Interviewer: Which surface of the target does the binder cover?

Designer: The target is ferrous iron transport protein A from Flavobacteriales. The binder, a nanobody, lies across short helices, a strand and neighbouring loops, a surface mixing positive charges with nonpolar side chains. None of these binders has been made or tested, so structures and outcomes alike are predictions.

Interviewer: The target sequence is: MNHTFEPKMDLQKTIAHLKIDESARISGYTSEEIPVKLYELGLLPGSEIILKKRLPFGGPICIQMTENDNLIALRKSEASSILIESI

The starting nanobody is: QVQLVESGGGLVQAGGSLRLSCAASGFTFRILAMGWYRQAPGKEREFVAAIDTDDGSTYYADSVKGRFTISRDNAKNTVYLQMNSLKPEDTAVYYCAVEVPSNTGPAPFYTYWGQGTQVTVSS

The two are predicted to dock like this:
Amino acid sequence: MNHTFEPKMDLQKTIAHLKIDESARISGYTSEEIPVKLYELGLLPGSEIILKKRLPFGGPICIQMTENDNLIALRKSEASSILIESI
Amino acid sequence: QVQLVESGGGLVQAGGSLRLSCAASGFTFRILAMGWYRQAPGKEREFVAAIDTDDGSTYYADSVKGRFTISRDNAKNTVYLQMNSLKPEDTAVYYCAVEVPSNTGPAPFYTYWGQGTQVTVSS
Repeated sequence: MNHTFEPKMDLQKTIAHLKIDESARISGYTSEEIPVKLYELGLLPGSEIILKKRLPFGGPICIQMTENDNLIALRKSEASSILIESI
Repeated sequence: QVQLVESGGGLVQAGGSLRLSCAASGFTFRILAMGWYRQAPGKEREFVAAIDTDDGSTYYADSVKGRFTISRDNAKNTVYLQMNSLKPEDTAVYYCAVEVPSNTGPAPFYTYWGQGTQVTVSS
């Protein structure tokens, strides 16, 4: 009974999938080009983040950068474009 | 499969109270949030209240803060809206909403909506 968690399509775990207070490391993006906003915010591969707050439905997600404790608000669409991996 | 069953609407006099319920079933994904929206005739649907399922945080529209209380029964995936000190301007169809993460689609999150329950507050 090999109950693998992930078909290959499940490799697209994003910030949107985090639980509140869960940490993760950014591994990439859903597109090849890094959106300017994410670059300017320092949300780059290798960065470690924590999900701090999720406003329900149409509201934003708030993450914290572990390296400098900065809080960043992301639209849910932006959070879904940022791939993550477990720490 | 997925079902949202709303109840508790009705006619009430101003100053009265009602308790709305929404039972969620058939979800195979983790529910992220449950809440309520409302829509009065000729107006756009507006946010009323929500509760986050991870930490239990509650959120309210300014117009209902202090009068309405959202709560959840985790064991039954049921959300409640206790509506006190009701005003005629609270008259609307109230919709249950449930948010889940998208696992396979292009949308980052998906919201399921109930059919709505009418609340009428007479003066």

Numbering runs sequentially along each chain, not by an antibody scheme. Is A107K, in the binder's CDR3, predicted to improve on the start?

Designer: No, it's on par. Neither alanine nor lysine makes steady contact with the target, so the added charge seems to have no partner. The starting design remains the current lead.

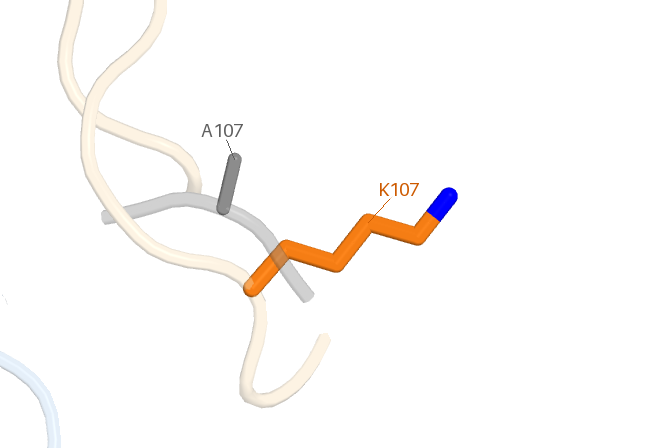
A107K, with the old side chain gray and the new one orange; target residues would be blue, but none is close enough to draw. Throughout, dashed lines are the polar contacts of just the one model drawn; a bond that most other predictions lack is treated as absent in the text.

Interviewer: Is P101V, also in CDR3, expected to give a stronger binder?

Designer: Yes, stronger, and it becomes the current lead. Valine rests against the target's H17 as proline did, while the binder's P108 loses its packing on target K76 and S77. The contacts don't explain the gain, though removing proline's ring may let the loop settle differently.

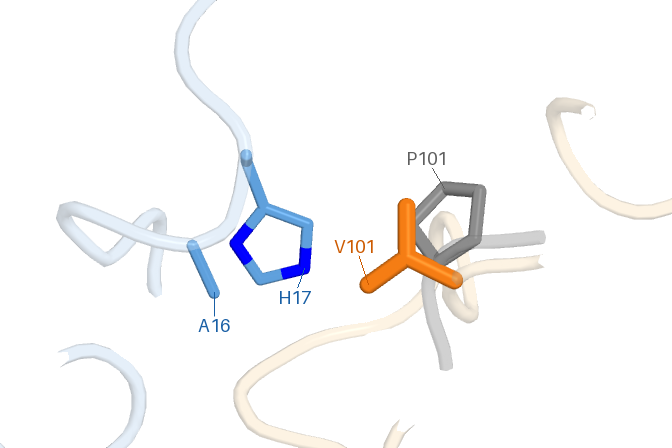
P101V with target residues A16 and H17.

Interviewer: With A107K on this new lead, does predicted binding go down?

Designer: Yes, sharply, so the swap is dropped. Alanine only grazes the target's S80, yet with lysine there is no reliable bound pose. That faint contact doesn't explain the loss, but evidently the same swap can behave differently in another background.

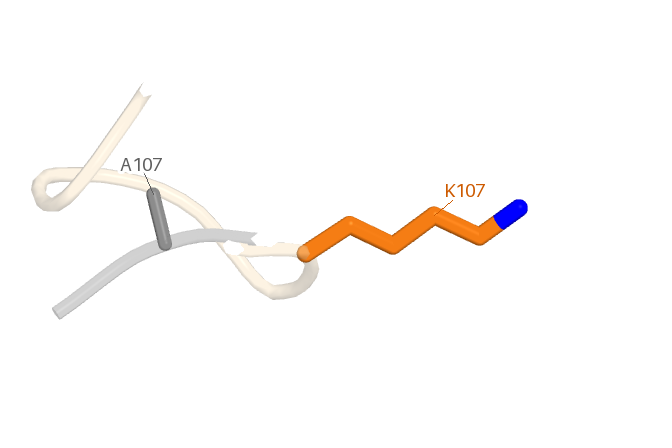
A107K laid onto the earlier design's pose, with no target residue close enough to draw.

Interviewer: True or false: R30Y, in CDR1, would cost some predicted binding.

Designer: True, binding is lost, and arginine stays. It hydrogen-bonds to the target's backbone at H17 and L18 and lies against K19, whereas tyrosine merely brushes K19. The swap removes a like charge near target R54, but those hydrogen bonds are probably worth more.

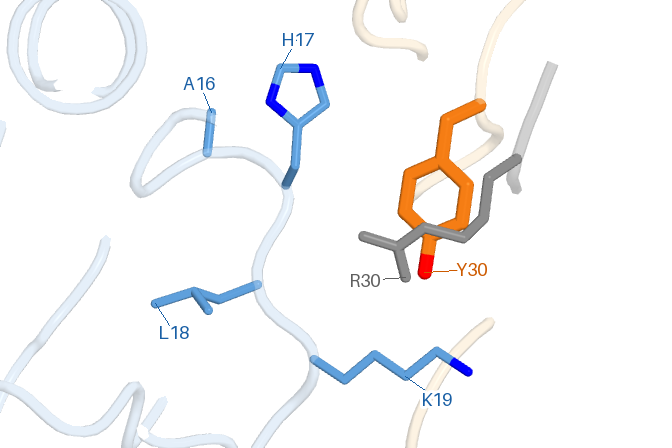
R30Y with target residues A16, H17, L18 and K19.

Interviewer: Is G105P, in CDR3, a predicted improvement over the current lead?

Designer: Yes, an improvement, and it is carried forward. Glycine's backbone hydrogen bond to target H17 gives way to proline packing against target Q12, T14 and L83. The binder's A107 also reaches H17, while its F109 leaves target I61. Proline probably helps by adding contact surface and stiffening the loop.

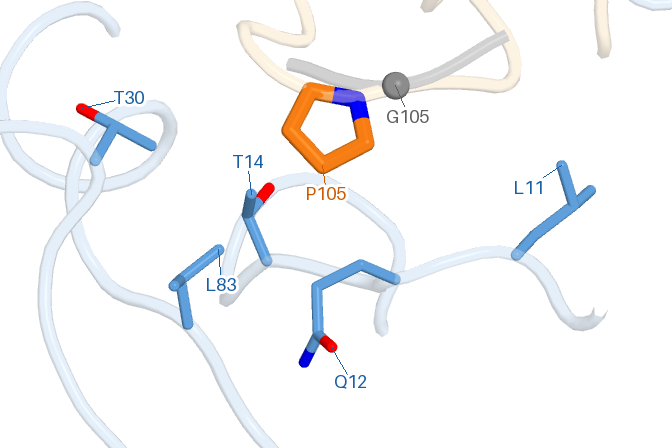
G105P with target residues L11, Q12, T14, T30 and L83.

Interviewer: Does F109W, further along CDR3, make a stronger binder in the model?

Designer: No, a far weaker one, so it is discarded. Phenylalanine sits against the target's A16 and K76, and with tryptophan no convincing complex emerges. The larger double ring may not fit there.

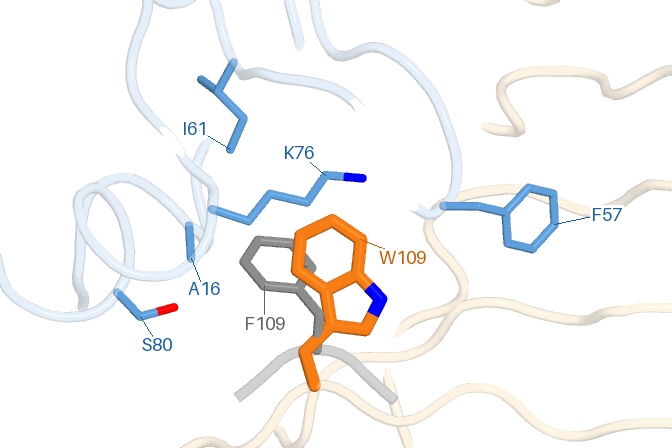
F109W laid onto the earlier pose, with target residues A16, F57, I61, K76 and S80.

Interviewer: After E99L, near the start of CDR3, is binding expected to drop?

Designer: Yes, steeply, and glutamate stays. It forms a salt bridge with target K76, hydrogen-bonds to the backbone of target F57 and packs against that residue. Leucine can make neither polar interaction, which likely explains why the variant has no dependable pose.

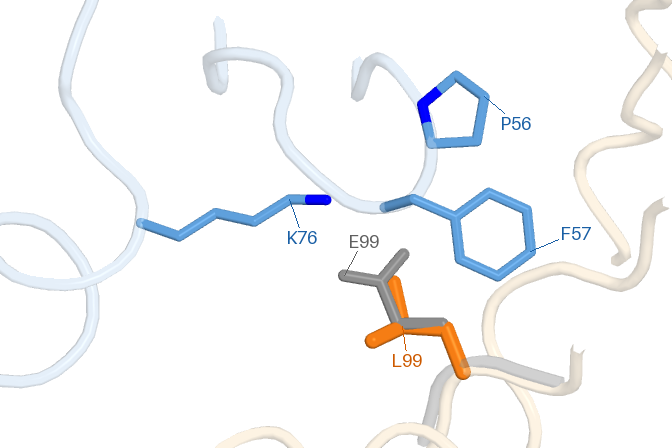
E99L laid onto the earlier pose, with target residues P56, F57 and K76.

Interviewer: True or false: G35T, at the end of CDR1, would reduce computed binding.

Designer: True, by a lot, and the lead is unchanged. Glycine only skims the target's F57, and the threonine variant can't be placed with confidence. Having no side chain, glycine may leave room that the target's ring needs.

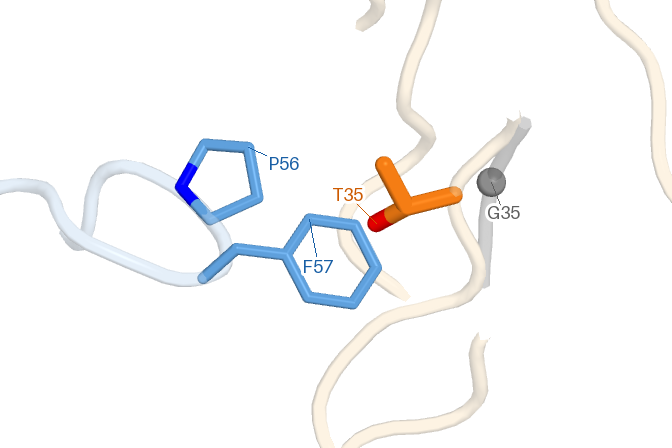
G35T laid onto the earlier pose, with target residues P56 and F57.

Interviewer: Are D55G in CDR2 and V98I in CDR3 together predicted to be an improvement?

Designer: No, a step backward, so neither is kept. Glycine gives up aspartate's packing on target I20, while isoleucine, like valine, hardly touches target F57. The binder's Y59 also leaves target K53, although its E99, P106 and F109 gain packing. Losing I20 is a plausible cause, but the swaps can't be judged separately.

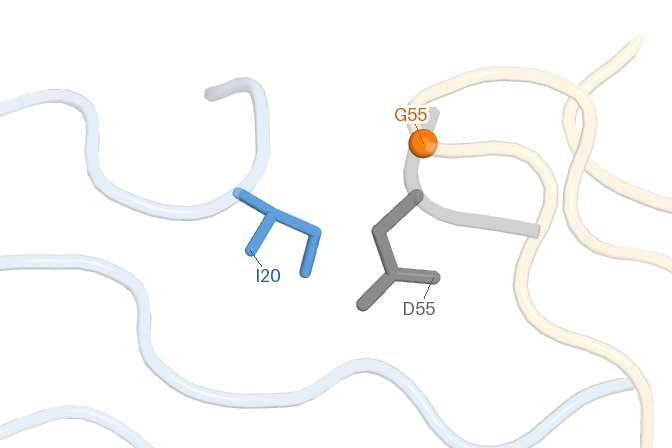
D55G with target residue I20.

Interviewer: Is the design combining A107K and F109V a stronger predicted binder?

Designer: No, it binds about as well, and the lead stands. Lysine loses alanine's packing on target H17 and its backbone hydrogen bond to target S80. Valine keeps phenylalanine's contact with target K76 but not A16. The binder's E99 gains packing on K76, while its Y59 leaves target K53. The lost contacts may be dispensable, or the swaps may offset each other.

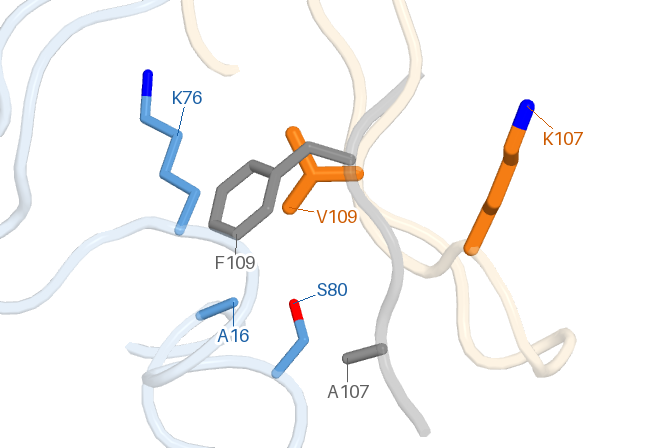
A107K and F109V, with the old binder laid onto the new pose and target residues A16, K76 and S80.

Interviewer: With F109T alone, does modelled binding fall?

Designer: No, it stays level, and the swap isn't adopted. Threonine keeps target K76 and loses A16, while the binder's A107 gains a backbone-to-backbone hydrogen bond with target S80. This position apparently doesn't need an aromatic ring, and tolerates shrinking better than growing.

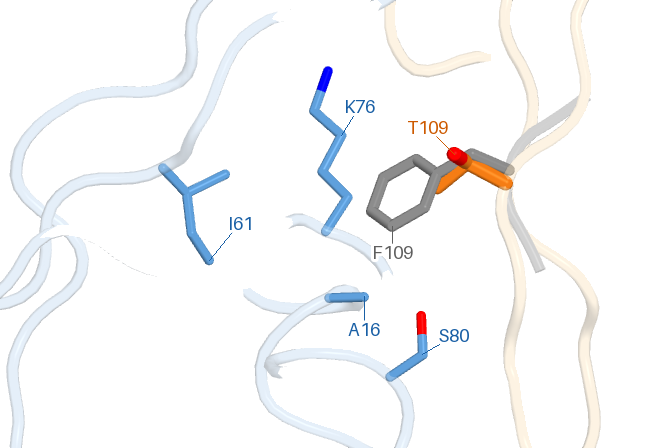
F109T with target residues A16, I61, K76 and S80.

Interviewer: True or false: D52E in CDR2 plus T104R in CDR3 would cost predicted binding.

Designer: False; binding is retained, though the lead doesn't change. Glutamate preserves aspartate's salt bridge to target R54 and also reaches target I20. Threonine only grazed target H17, and arginine finds no steady partner. Keeping the charge pair probably keeps what matters here.

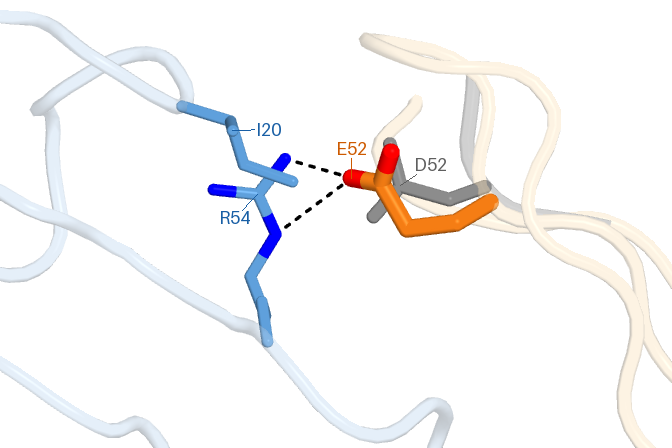
D52E with target residues I20 and R54.

Interviewer: Is P108A with F109V, both in CDR3, expected to improve on the current lead?

Designer: Yes, and this design takes over. Alanine, like proline, just brushes target S80, and valine holds target K76 but not A16. The binder's N103 gains a backbone-to-backbone hydrogen bond with target Q12 and packs on H17, and its E99 gains packing on K76. Its A107 lets go of H17 and S80. That suggests a resettled loop, with neither swap earning the credit alone.

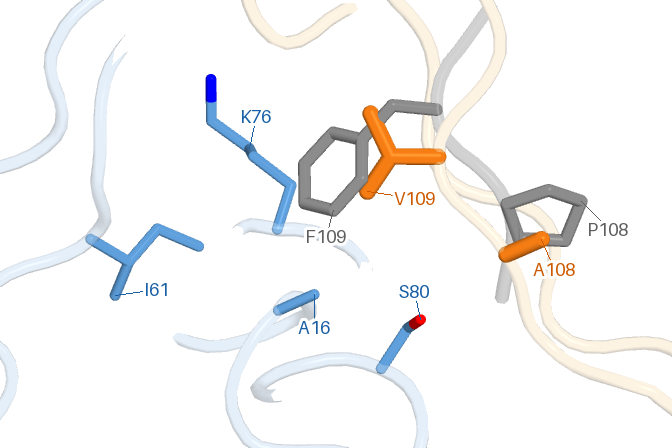
P108A and F109V with target residues A16, I61, K76 and S80.

Interviewer: Does N103W, in the same loop, make a stronger binder by prediction?

Designer: No, it binds about as well, so asparagine stays. Tryptophan keeps the backbone bond to target Q12 and the packing on H17, and adds K13. The binder's R30 gains packing on H17, while its A33 leaves target F57. A backbone bond needs no particular side chain, which may explain the tolerance.

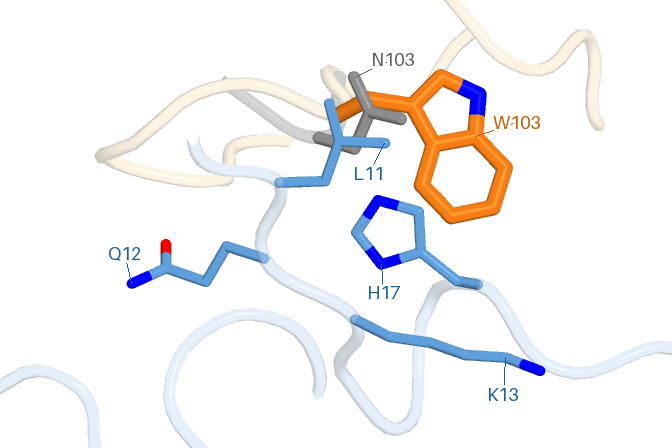
N103W with target residues L11, Q12, K13 and H17.

Interviewer: Does predicted binding go down after G35F?

Designer: Yes, drastically, and the swap is rejected. Where glycine lightly touches target F57, phenylalanine leaves no trustworthy pose. Two aromatic rings can pack well, but here there is probably no room for a second.

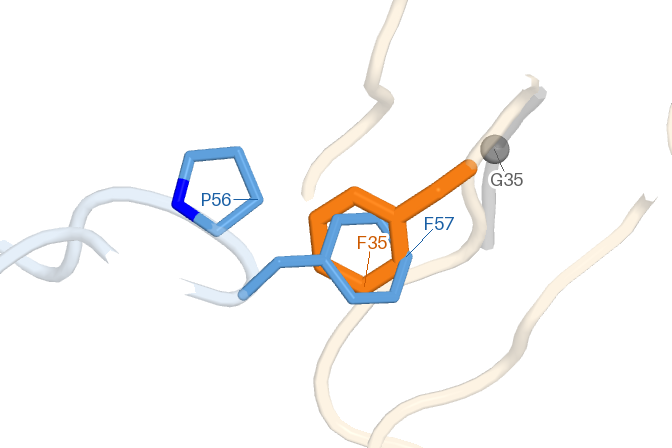
G35F laid onto the earlier pose, with target residues P56 and F57.

Interviewer: True or false: V101D would cost binding in the model.

Designer: True, a great deal, so valine stays. Aspartate still packs on target A16 and H17 and even hydrogen-bonds to H17, but the binder's S102 loses its backbone bond to that histidine. Shielding a charge from water is costly, and this spot probably prefers a nonpolar side chain.

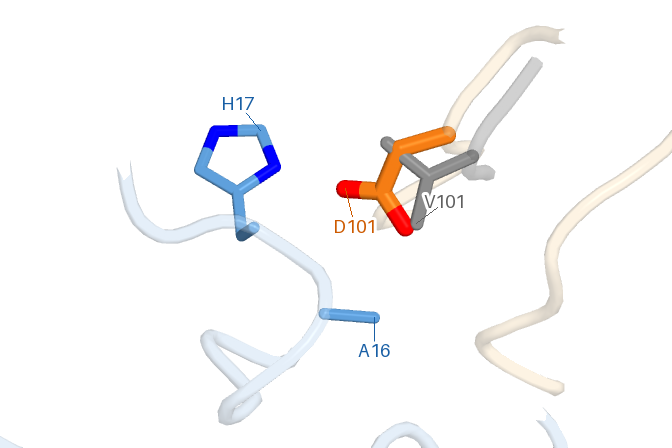
V101D with target residues A16 and H17.

Interviewer: Is G35K a predicted improvement?

Designer: No, a large step backward, and glycine remains. Its slight contact with target F57 gives way to no credible pose. Threonine, phenylalanine and lysine differ widely in chemistry yet fare alike, which points to a lack of space.

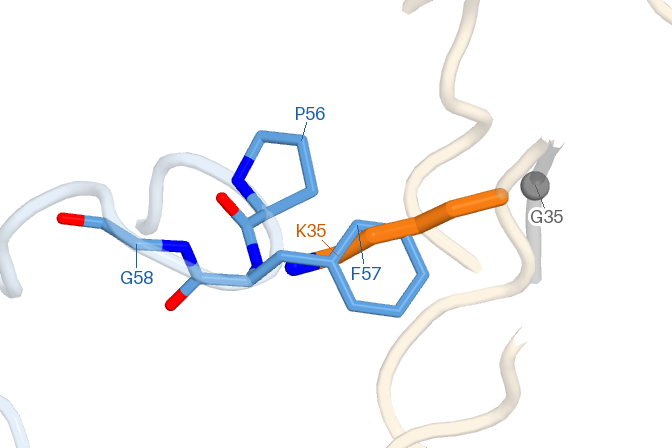
G35K laid onto the earlier pose, with target residues P56, F57 and G58.

Interviewer: Is the E99A design expected to bind more strongly?

Designer: No, far more weakly, so it is set aside. Alanine can't supply glutamate's salt bridge to target K76 or its hydrogen bond to target F57's backbone, and the pose becomes uncertain. Since leucine fares as badly, the missing carboxylate seems more important than size.

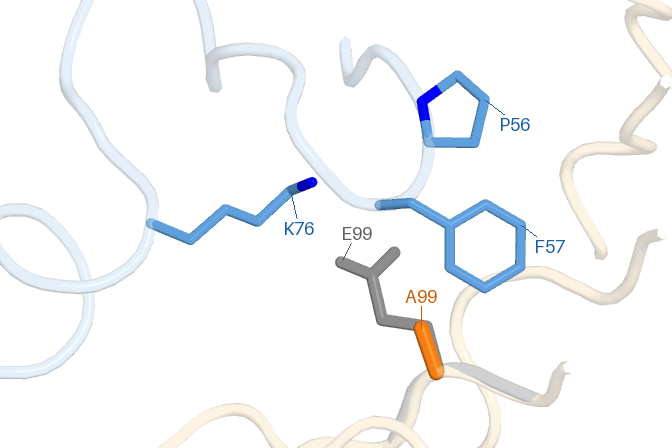
E99A laid onto the earlier pose, with target residues P56, F57 and K76.

Interviewer: Which design comes out best overall?

Designer: The one carrying P101V, G105P, P108A and F109V, all in CDR3. It is predicted to bind far better than the start, with a confidently modelled interface.

Its sequence is: QVQLVESGGGLVQAGGSLRLSCAASGFTFRILAMGWYRQAPGKEREFVAAIDTDDGSTYYADSVKGRFTISRDNAKNTVYLQMNSLKPEDTAVYYCAVEVVSNTPPAAVYTYWGQGTQVTVSS

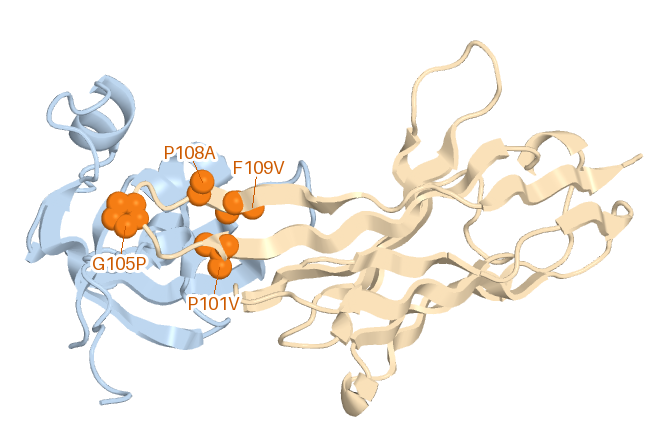
The final complex, with the target pale blue, the binder pale orange and the side chains that differ from the start as orange spheres.

Interviewer: So what does this target want from a binder?

Designer: The predictions favor a snug seat for the target's P56 and F57, lined by the binder's A33, Y37, A50, Y59, A97 and T111, with glycine at 35 apparently leaving room. They favor acids facing the target's positive charges: binder E99 at K76, and binder D52 and D54 at R54. The binder's R30 is worth keeping for its hydrogen bond to the target's backbone.

In CDR3, they favor nonpolar valine at 101 against target A16 and H17, proline at 105 beside target Q12, and alanine at 108 paired with valine at 109. Backbone hydrogen bonds from binder S102, N103 and A107 hold target H17 and Q12.

They argue against adding bulk at binder position 35, removing the acid at 99, placing aspartate at 101 or tryptophan at 109, and risking lysine at 107, which brings no predicted gain in any design here.